Student: The target is a bacterial four helix bundle protein: MFGFERLNLWKKSMSFVEEIYKISKSFPKEETFGVKMQIRRASISIVLNIAEGSGRKSKKEFSHFLTMAYGSLCEVISLLKICLTQKYISNKVYIKLYEKGEEIAKMLSGTKSKIFHSQLSTLNSKYKTSISQLSTLNSKLK
The starting antibody Fv is: VH: QVQLVQSGAEVAKPGTSVKLSCKASGYTSTNFADQWVKQRPGQGLEWIGTIDTGNGEIGYAQKFQGKATLTADKSSKTVYMHLSSLASEDSAVYYCARWLKINGVNKEYWGQGTSVTVSS VL: DIVMTQSHLSMSTSLGDPVSITCKASQDIKILLAWYQQKPGQSPRRLIYSADTRDIGVPDRFTGSGAGTDFTFTISSVQAEDLAVYYCQQEYSEPYTFGGGTKLEIK

A model of the two together, with the target as the first chain:
Amino acid sequence: MFGFERLNLWKKSMSFVEEIYKISKSFPKEETFGVKMQIRRASISIVLNIAEGSGRKSKKEFSHFLTMAYGSLCEVISLLKICLTQKYISNKVYIKLYEKGEEIAKMLSGTKSKIFHSQLSTLNSKYKTSISQLSTLNSKLK
Amino acid sequence: QVQLVQSGAEVAKPGTSVKLSCKASGYTSTNFADQWVKQRPGQGLEWIGTIDTGNGEIGYAQKFQGKATLTADKSSKTVYMHLSSLASEDSAVYYCARWLKINGVNKEYWGQGTSVTVSS
Amino acid sequence: DIVMTQSHLSMSTSLGDPVSITCKASQDIKILLAWYQQKPGQSPRRLIYSADTRDIGVPDRFTGSGAGTDFTFTISSVQAEDLAVYYCQQEYSEPYTFGGGTKLEIK
């Protein structure tokens, strides 16, 4: 069992991909290589970035992959509006997926916030031995 | 070319019921969704309920639960609204609005309205 | 139920002038808002859906904007045939409630 498989963020993102595949199955044939392909690709990218980021040793690298996952989520949200206005999905489907997307966005932000606070906590625990080293590190983190 | 034709005006006594209809003419699919709307004289629009023949869902505003009943005949592309226990406040024009997809183009069509008058 | 508030019961404007009609939802409805026109003696006609998307055959002078709780319907240059009552309707959750309407008068 890989470590990312235990993450609630990854599990929620997998559920989101499953729903995107379900609702896009009935899209018009002319969208096979259009909106259908694009929304599926973007939804998968969310999951893949979370999984890849979770396997990195560097907290900075993990945070970068979470930022990329958020970018892919924004792409899905934009494609959902197109699907709504083209009437490929119902209002109820749009609301459900939009709210699932908001939940994932909140979890991405919360995970990034934990990474940032963990970095500050590590720097603060070293404060007792070097004030000038902490000051230098704080300026480099900007 | 596509028209929604609603049934004719109704005059009814209090306590009775009426059944209104809304039928598409022209080209339509068998999967469609209606919303039904009430408008009292000089008043605004009031949502009654919806019926979706594609997924079978029916919903009503709480005010109209028990008052209005929506049913559909998909083969004739007709929706019926039954109004029960008529009272003076049920005197209004009743509209159907239907979502139709024709040649890849989605459009909402409105019937001409059915006037219901409840008088003793 | 989601309350849709149109703050102006009526508005007067001159031919050729722009006019904007507002609609406020009692909760976040995302972009799930439609605008309707009802001319005297006629059935309602949908002009805008999903906040900003014109229905087929609707002239470019009619636009919609907004998201969340605050929505605006604009006629860029009012014409004589625009004399009507304008309603917003939320399509977010049942019951799909209408605003009270704003009557546009042309002077």

Tutor: Every structure and binding outcome here is a prediction from modeled complexes, not a measurement.

Student: I number sequentially along each chain, marking the antibody's residues H: or L: and leaving the target's unprefixed. How does H:Glu57→Trp + L:Tyr49→Asn + L:Ser50→Arg + L:Tyr92→Lys fare?

Tutor: It scores far below the start, which remains the running best. Originally, H:Glu57 forms a salt bridge with Lys92, and L:Ser50 grazes Leu84 and Thr85. L:Tyr49 lies against Thr85 and Lys87 and hydrogen-bonds to the Thr85 backbone, while L:Tyr92 rests on Ile95 and hydrogen-bonds to Glu99. The variant cannot be placed reliably, and no single mutation can be blamed.

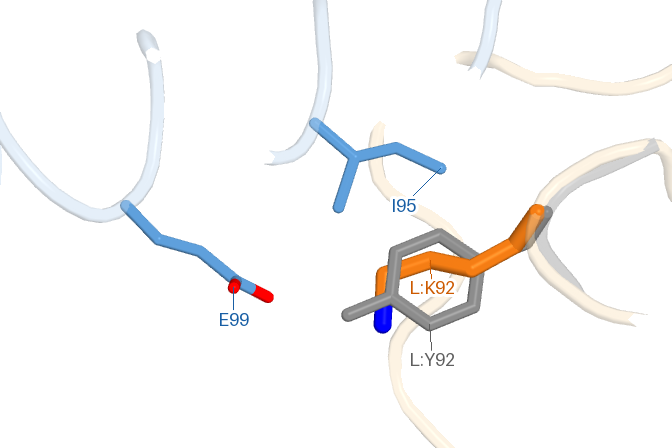
L:Tyr92→Lys overlaid on the earlier pose near Ile95 and Glu99, with the old side chain gray, the new one orange and target residues blue. Only one of the repeated predictions is pictured each time, with dashes for its possible hydrogen bonds; the text follows the consensus of the predictions, so the two can differ.

Student: What about H:Asn106→Gly + L:Tyr49→Met + L:Asp52→Glu + L:Tyr92→Phe?

Tutor: The prediction is about level, so the start stays. The hydrogen bonds from L:Tyr49 and L:Tyr92 disappear, as does the salt bridge from L:Asp52 to Lys81. The pose shifts, however: H:Gly106 makes a backbone hydrogen bond with Lys87, and H:Lys101 bonds to Ser26 and the Tyr88 backbone. Gains and losses may cancel.

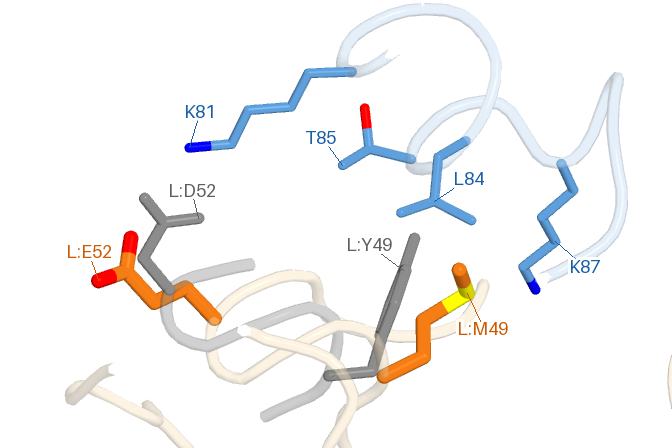
L:Tyr49→Met and L:Asp52→Glu with Lys81, Leu84, Thr85 and Lys87.

Student: And L:Ser50→His alone?

Tutor: That is a predicted loss, and it is dropped. The small serine only brushes Leu84 and Thr85, and with histidine the complex is uncertain. A rigid, polar ring may fit poorly against this largely nonpolar patch.

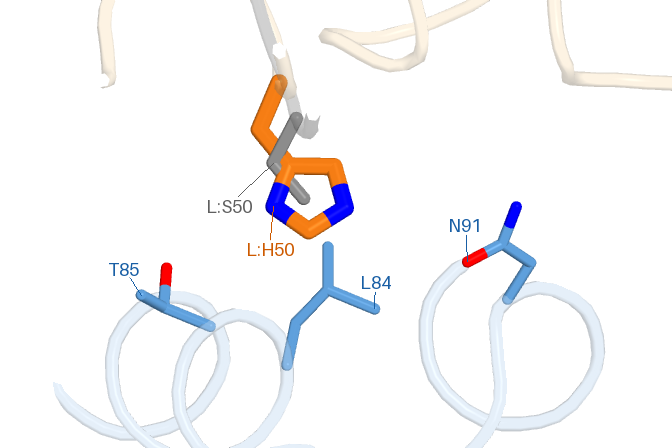
L:Ser50→His with Leu84, Thr85 and Asn91.

Student: What does L:Asp52→Tyr do?

Tutor: It is expected to reduce affinity, so aspartate stays. Tyrosine cannot form the salt bridge with Lys81, and no dependable pose emerges. Since the earlier variant containing L:Glu52 loses that bridge yet holds level, the ring's bulk may matter too.

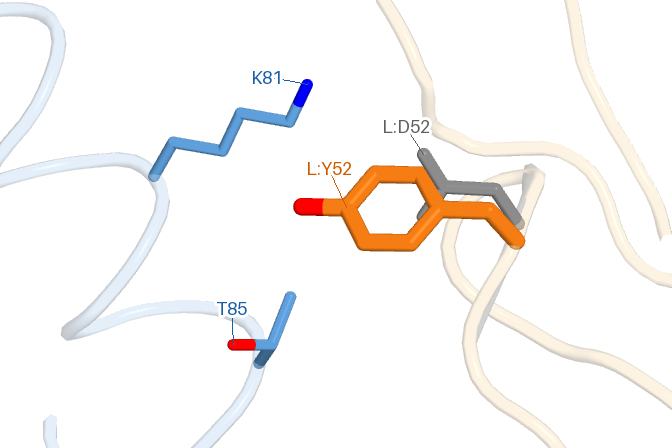
L:Asp52→Tyr beside Lys81 and Thr85.

Student: How about L:Ser50→Lys?

Tutor: It comes out far behind in the prediction and is discarded. There is no trustworthy pose to inspect, but a long, positive side chain replacing serine could be unwelcome beside nonpolar Leu84, with Lys81 and Lys87 nearby.

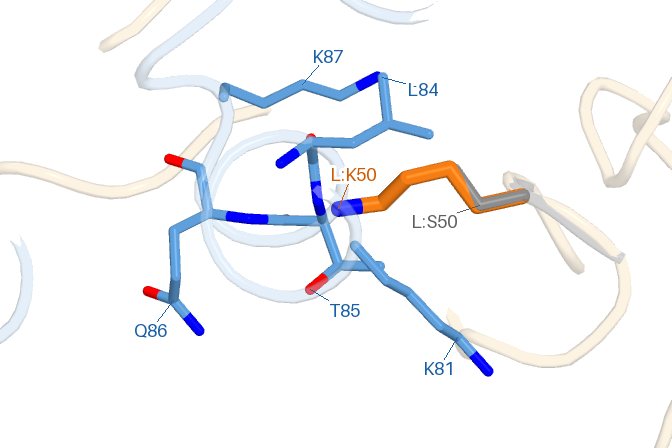
L:Ser50→Lys overlaid on the earlier pose, with Lys81, Leu84, Thr85, Gln86 and Lys87.

Student: What happens with H:Lys101→Arg, in CDR-H3?

Tutor: It gives a predicted gain and becomes the running best. Neither residue holds a steady contact with the target at this stage, so the contacts do not explain the result.

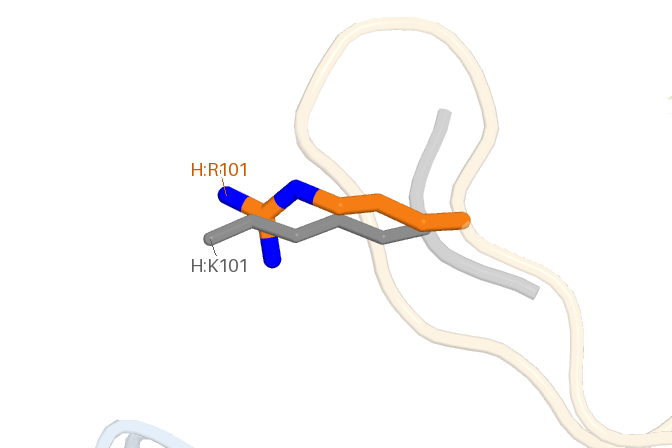
H:Lys101→Arg, with no target residue close enough to draw.

Student: From there, what of H:Asn55→Thr + H:Trp99→Phe + L:Asp55→Glu + L:Glu91→Gln?

Tutor: It scores about the same and is not kept. H:Phe99 lies against Lys87 as the tryptophan does, and L:Gln91 retains the hydrogen bond from its backbone to the target's Asn91. Position 55 has no lasting target contact in either antibody chain, before or after.

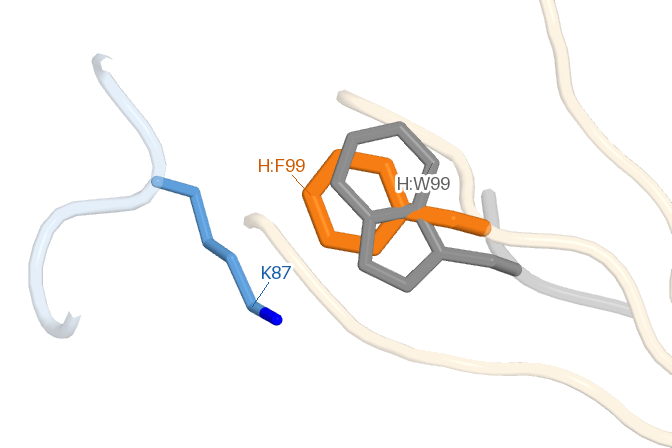
H:Trp99→Phe beside Lys87.

Student: And L:Leu32→Glu, in CDR-L1?

Tutor: The calculation strongly disfavors it, so leucine stays. L:Leu32 nestles among Leu84, Asn91, Tyr94 and Ile95, whereas the variant finds no convincing placement. Burying a carboxylate on this mostly hydrophobic helical surface would probably strip away its water without supplying a charged partner.

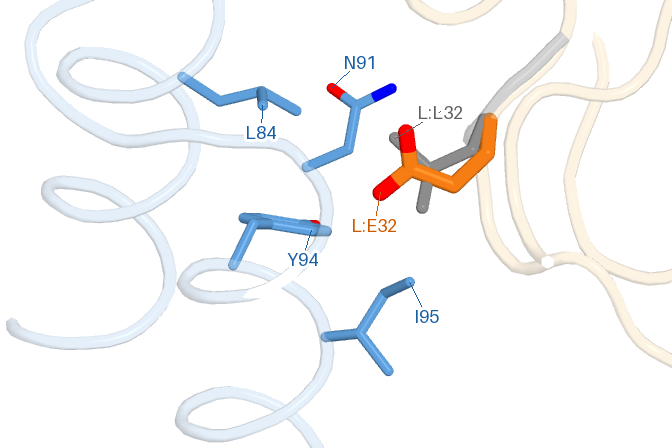
L:Leu32→Glu overlaid on the earlier pose, with Leu84, Asn91, Tyr94 and Ile95.

Student: How does L:Ser50→Asp + L:Asp52→Glu + L:Tyr92→Arg + L:Tyr96→Leu compare?

Tutor: It is a large predicted loss, leaving the running best unchanged. With the pose uncertain, I can only infer causes. It puts a charge near Leu84, lengthens the partner of Lys81, and removes both the ring on Ile95 and the one skimming Lys92. Their effects cannot be separated.

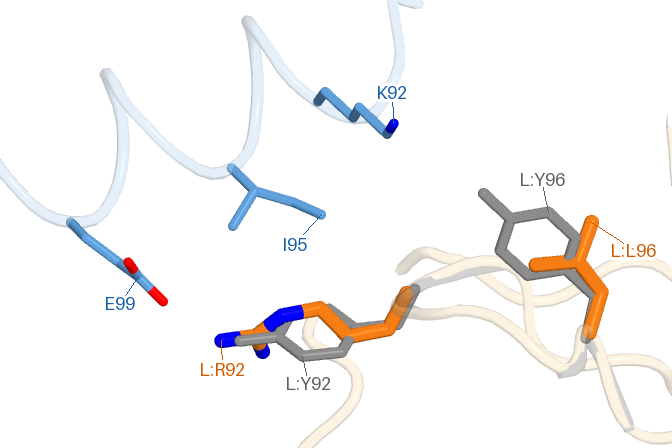
L:Tyr92→Arg and L:Tyr96→Leu overlaid on the earlier pose, with Lys92, Ile95 and Glu99.

Student: What about H:Asn106→Pro?

Tutor: It scores above the running best and replaces it. Proline sits against Lys87 just as asparagine does, but H:Arg101 now hydrogen-bonds to the Lys87 backbone. Proline restricts backbone motion, so it may hold CDR-H3 in a shape that brings the arginine to the target.

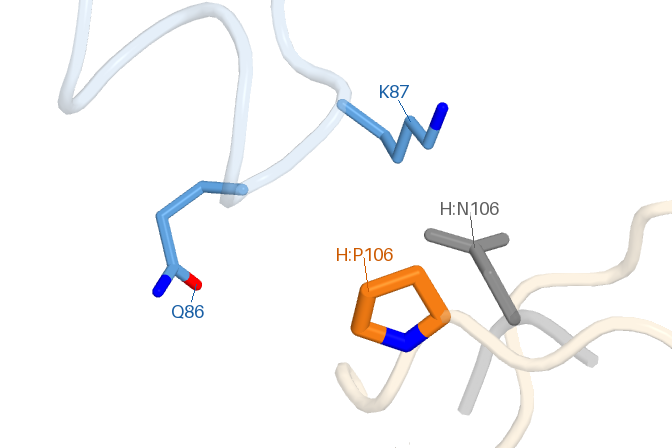
H:Asn106→Pro with Gln86 and Lys87.

Student: And H:Pro106→Phe + L:Leu32→Phe + L:Tyr49→Lys + L:Asp52→Arg?

Tutor: That is expected to reduce affinity greatly, and it is set aside. The model settles on no reliable arrangement. Plausibly, the new positive charges repel Lys81 and Lys87, L:Phe32 crowds the leucine's site, or CDR-H3 loosens without proline.

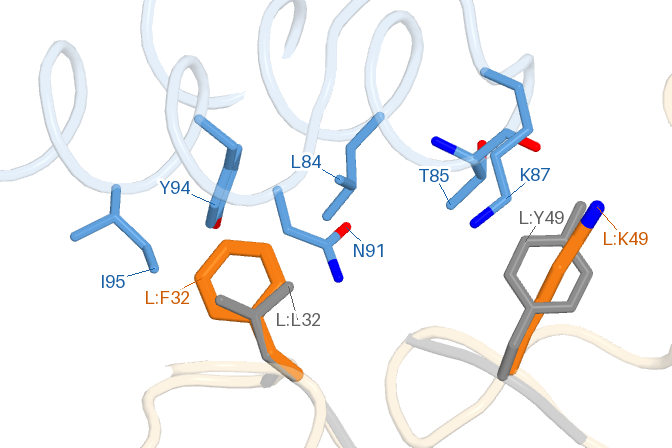
L:Leu32→Phe and L:Tyr49→Lys overlaid on the earlier pose, with Leu84, Thr85, Lys87, Asn91, Tyr94 and Ile95.

Student: What does H:Leu100→Val do?

Tutor: The prediction is essentially unchanged, and leucine is retained. Neither side chain engages the target steadily, which fits a neutral result.

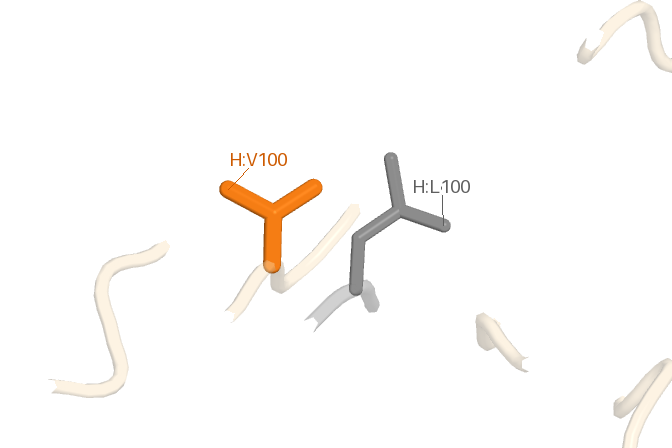
H:Leu100→Val, with no target residue near enough to show.

Student: How does H:Ala33→Asp + H:Ile102→Val + L:Ser50→Ile + L:Glu91→Leu fare?

Tutor: It is favored by the calculation and becomes the running best. H:Asp33 forms a salt bridge with Lys87, where alanine has no steady contact. L:Ile50 packs against Lys81, Leu84 and Thr85, suggesting that this patch suits a branched hydrocarbon better than histidine or a charge. L:Leu91 keeps the backbone bond to Asn91, and H:Val102, like the isoleucine, has no stable partner.

Elsewhere, H:Arg101 and H:Pro106 trade contacts with Lys87 for ones with Gln86, and L:Ile31 leaves Leu84. The new bridge and packing are plausible contributors, but no variant isolates either.

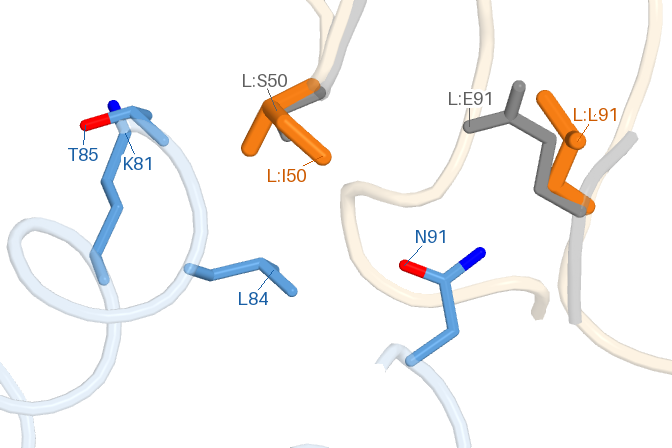
L:Ser50→Ile and L:Glu91→Leu with Lys81, Leu84, Thr85 and Asn91.

Student: What about H:Pro106→Asn on that background?

Tutor: It comes out behind in the prediction, so proline stays. Asparagine replaces packing against Gln86 with hydrogen bonds to the Thr85 and Gln86 backbones. Such bonds must compete with water and may not repay the lost rigidity. Proline is thus favored over asparagine on both backgrounds.

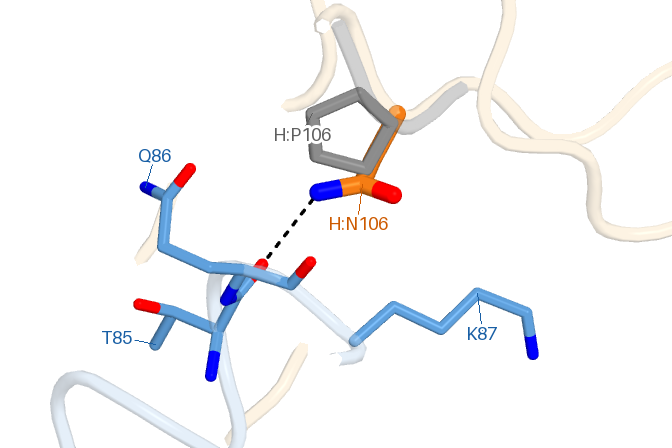
H:Pro106→Asn with Thr85, Gln86 and Lys87.

Student: Which design is best overall?

Tutor: The one carrying H:Ala33→Asp + H:Lys101→Arg + H:Ile102→Val + H:Asn106→Pro + L:Ser50→Ile + L:Glu91→Leu. It scores far above the start, and its interface is predicted with confidence.
Its sequence is: VH: QVQLVQSGAEVAKPGTSVKLSCKASGYTSTNFDDQWVKQRPGQGLEWIGTIDTGNGEIGYAQKFQGKATLTADKSSKTVYMHLSSLASEDSAVYYCARWLRVNGVPKEYWGQGTSVTVSS VL: DIVMTQSHLSMSTSLGDPVSITCKASQDIKILLAWYQQKPGQSPRRLIYIADTRDIGVPDRFTGSGAGTDFTFTISSVQAEDLAVYYCQQLYSEPYTFGGGTKLEIK

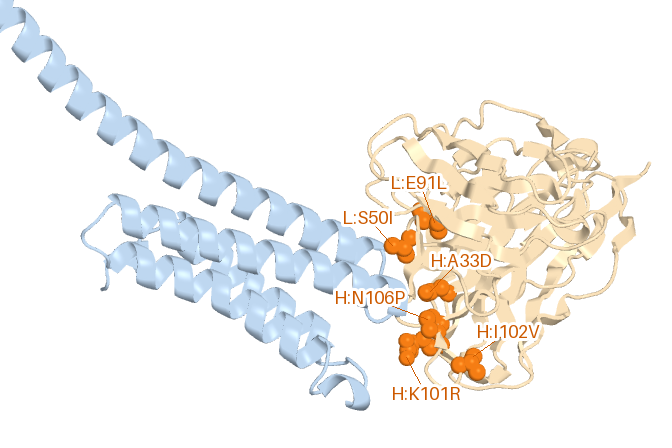
The whole final complex, with the target pale blue, the binder pale orange and side chains that differ from the start as orange spheres.

Student: So what does this target want from a binder?

Tutor: The predictions favor acidic partners for its lysines: H:Asp33 for Lys87, H:Glu57 for Lys92 and L:Asp52 for Lys81. They also favor aliphatic side chains, L:Ile31, L:Leu32 and L:Ile50, over the helical surface around Leu84, Thr85, Tyr94 and Ile95. L:Tyr49 and L:Tyr92 combine packing with hydrogen bonds, though neither is tested alone.

In CDR-H3, the preferred design has an aromatic ring at H:99 against Lys87, proline at H:106 and arginine at H:101. In the final model, that arginine forms a salt bridge with Glu30, hydrogen-bonds to Gln86 and lies against Lys87 and Tyr88.

The calculation argues against charge at L:32 or L:50, histidine at L:50, tyrosine at L:52, and exchanging H:Pro106 for asparagine, even when that adds hydrogen bonds.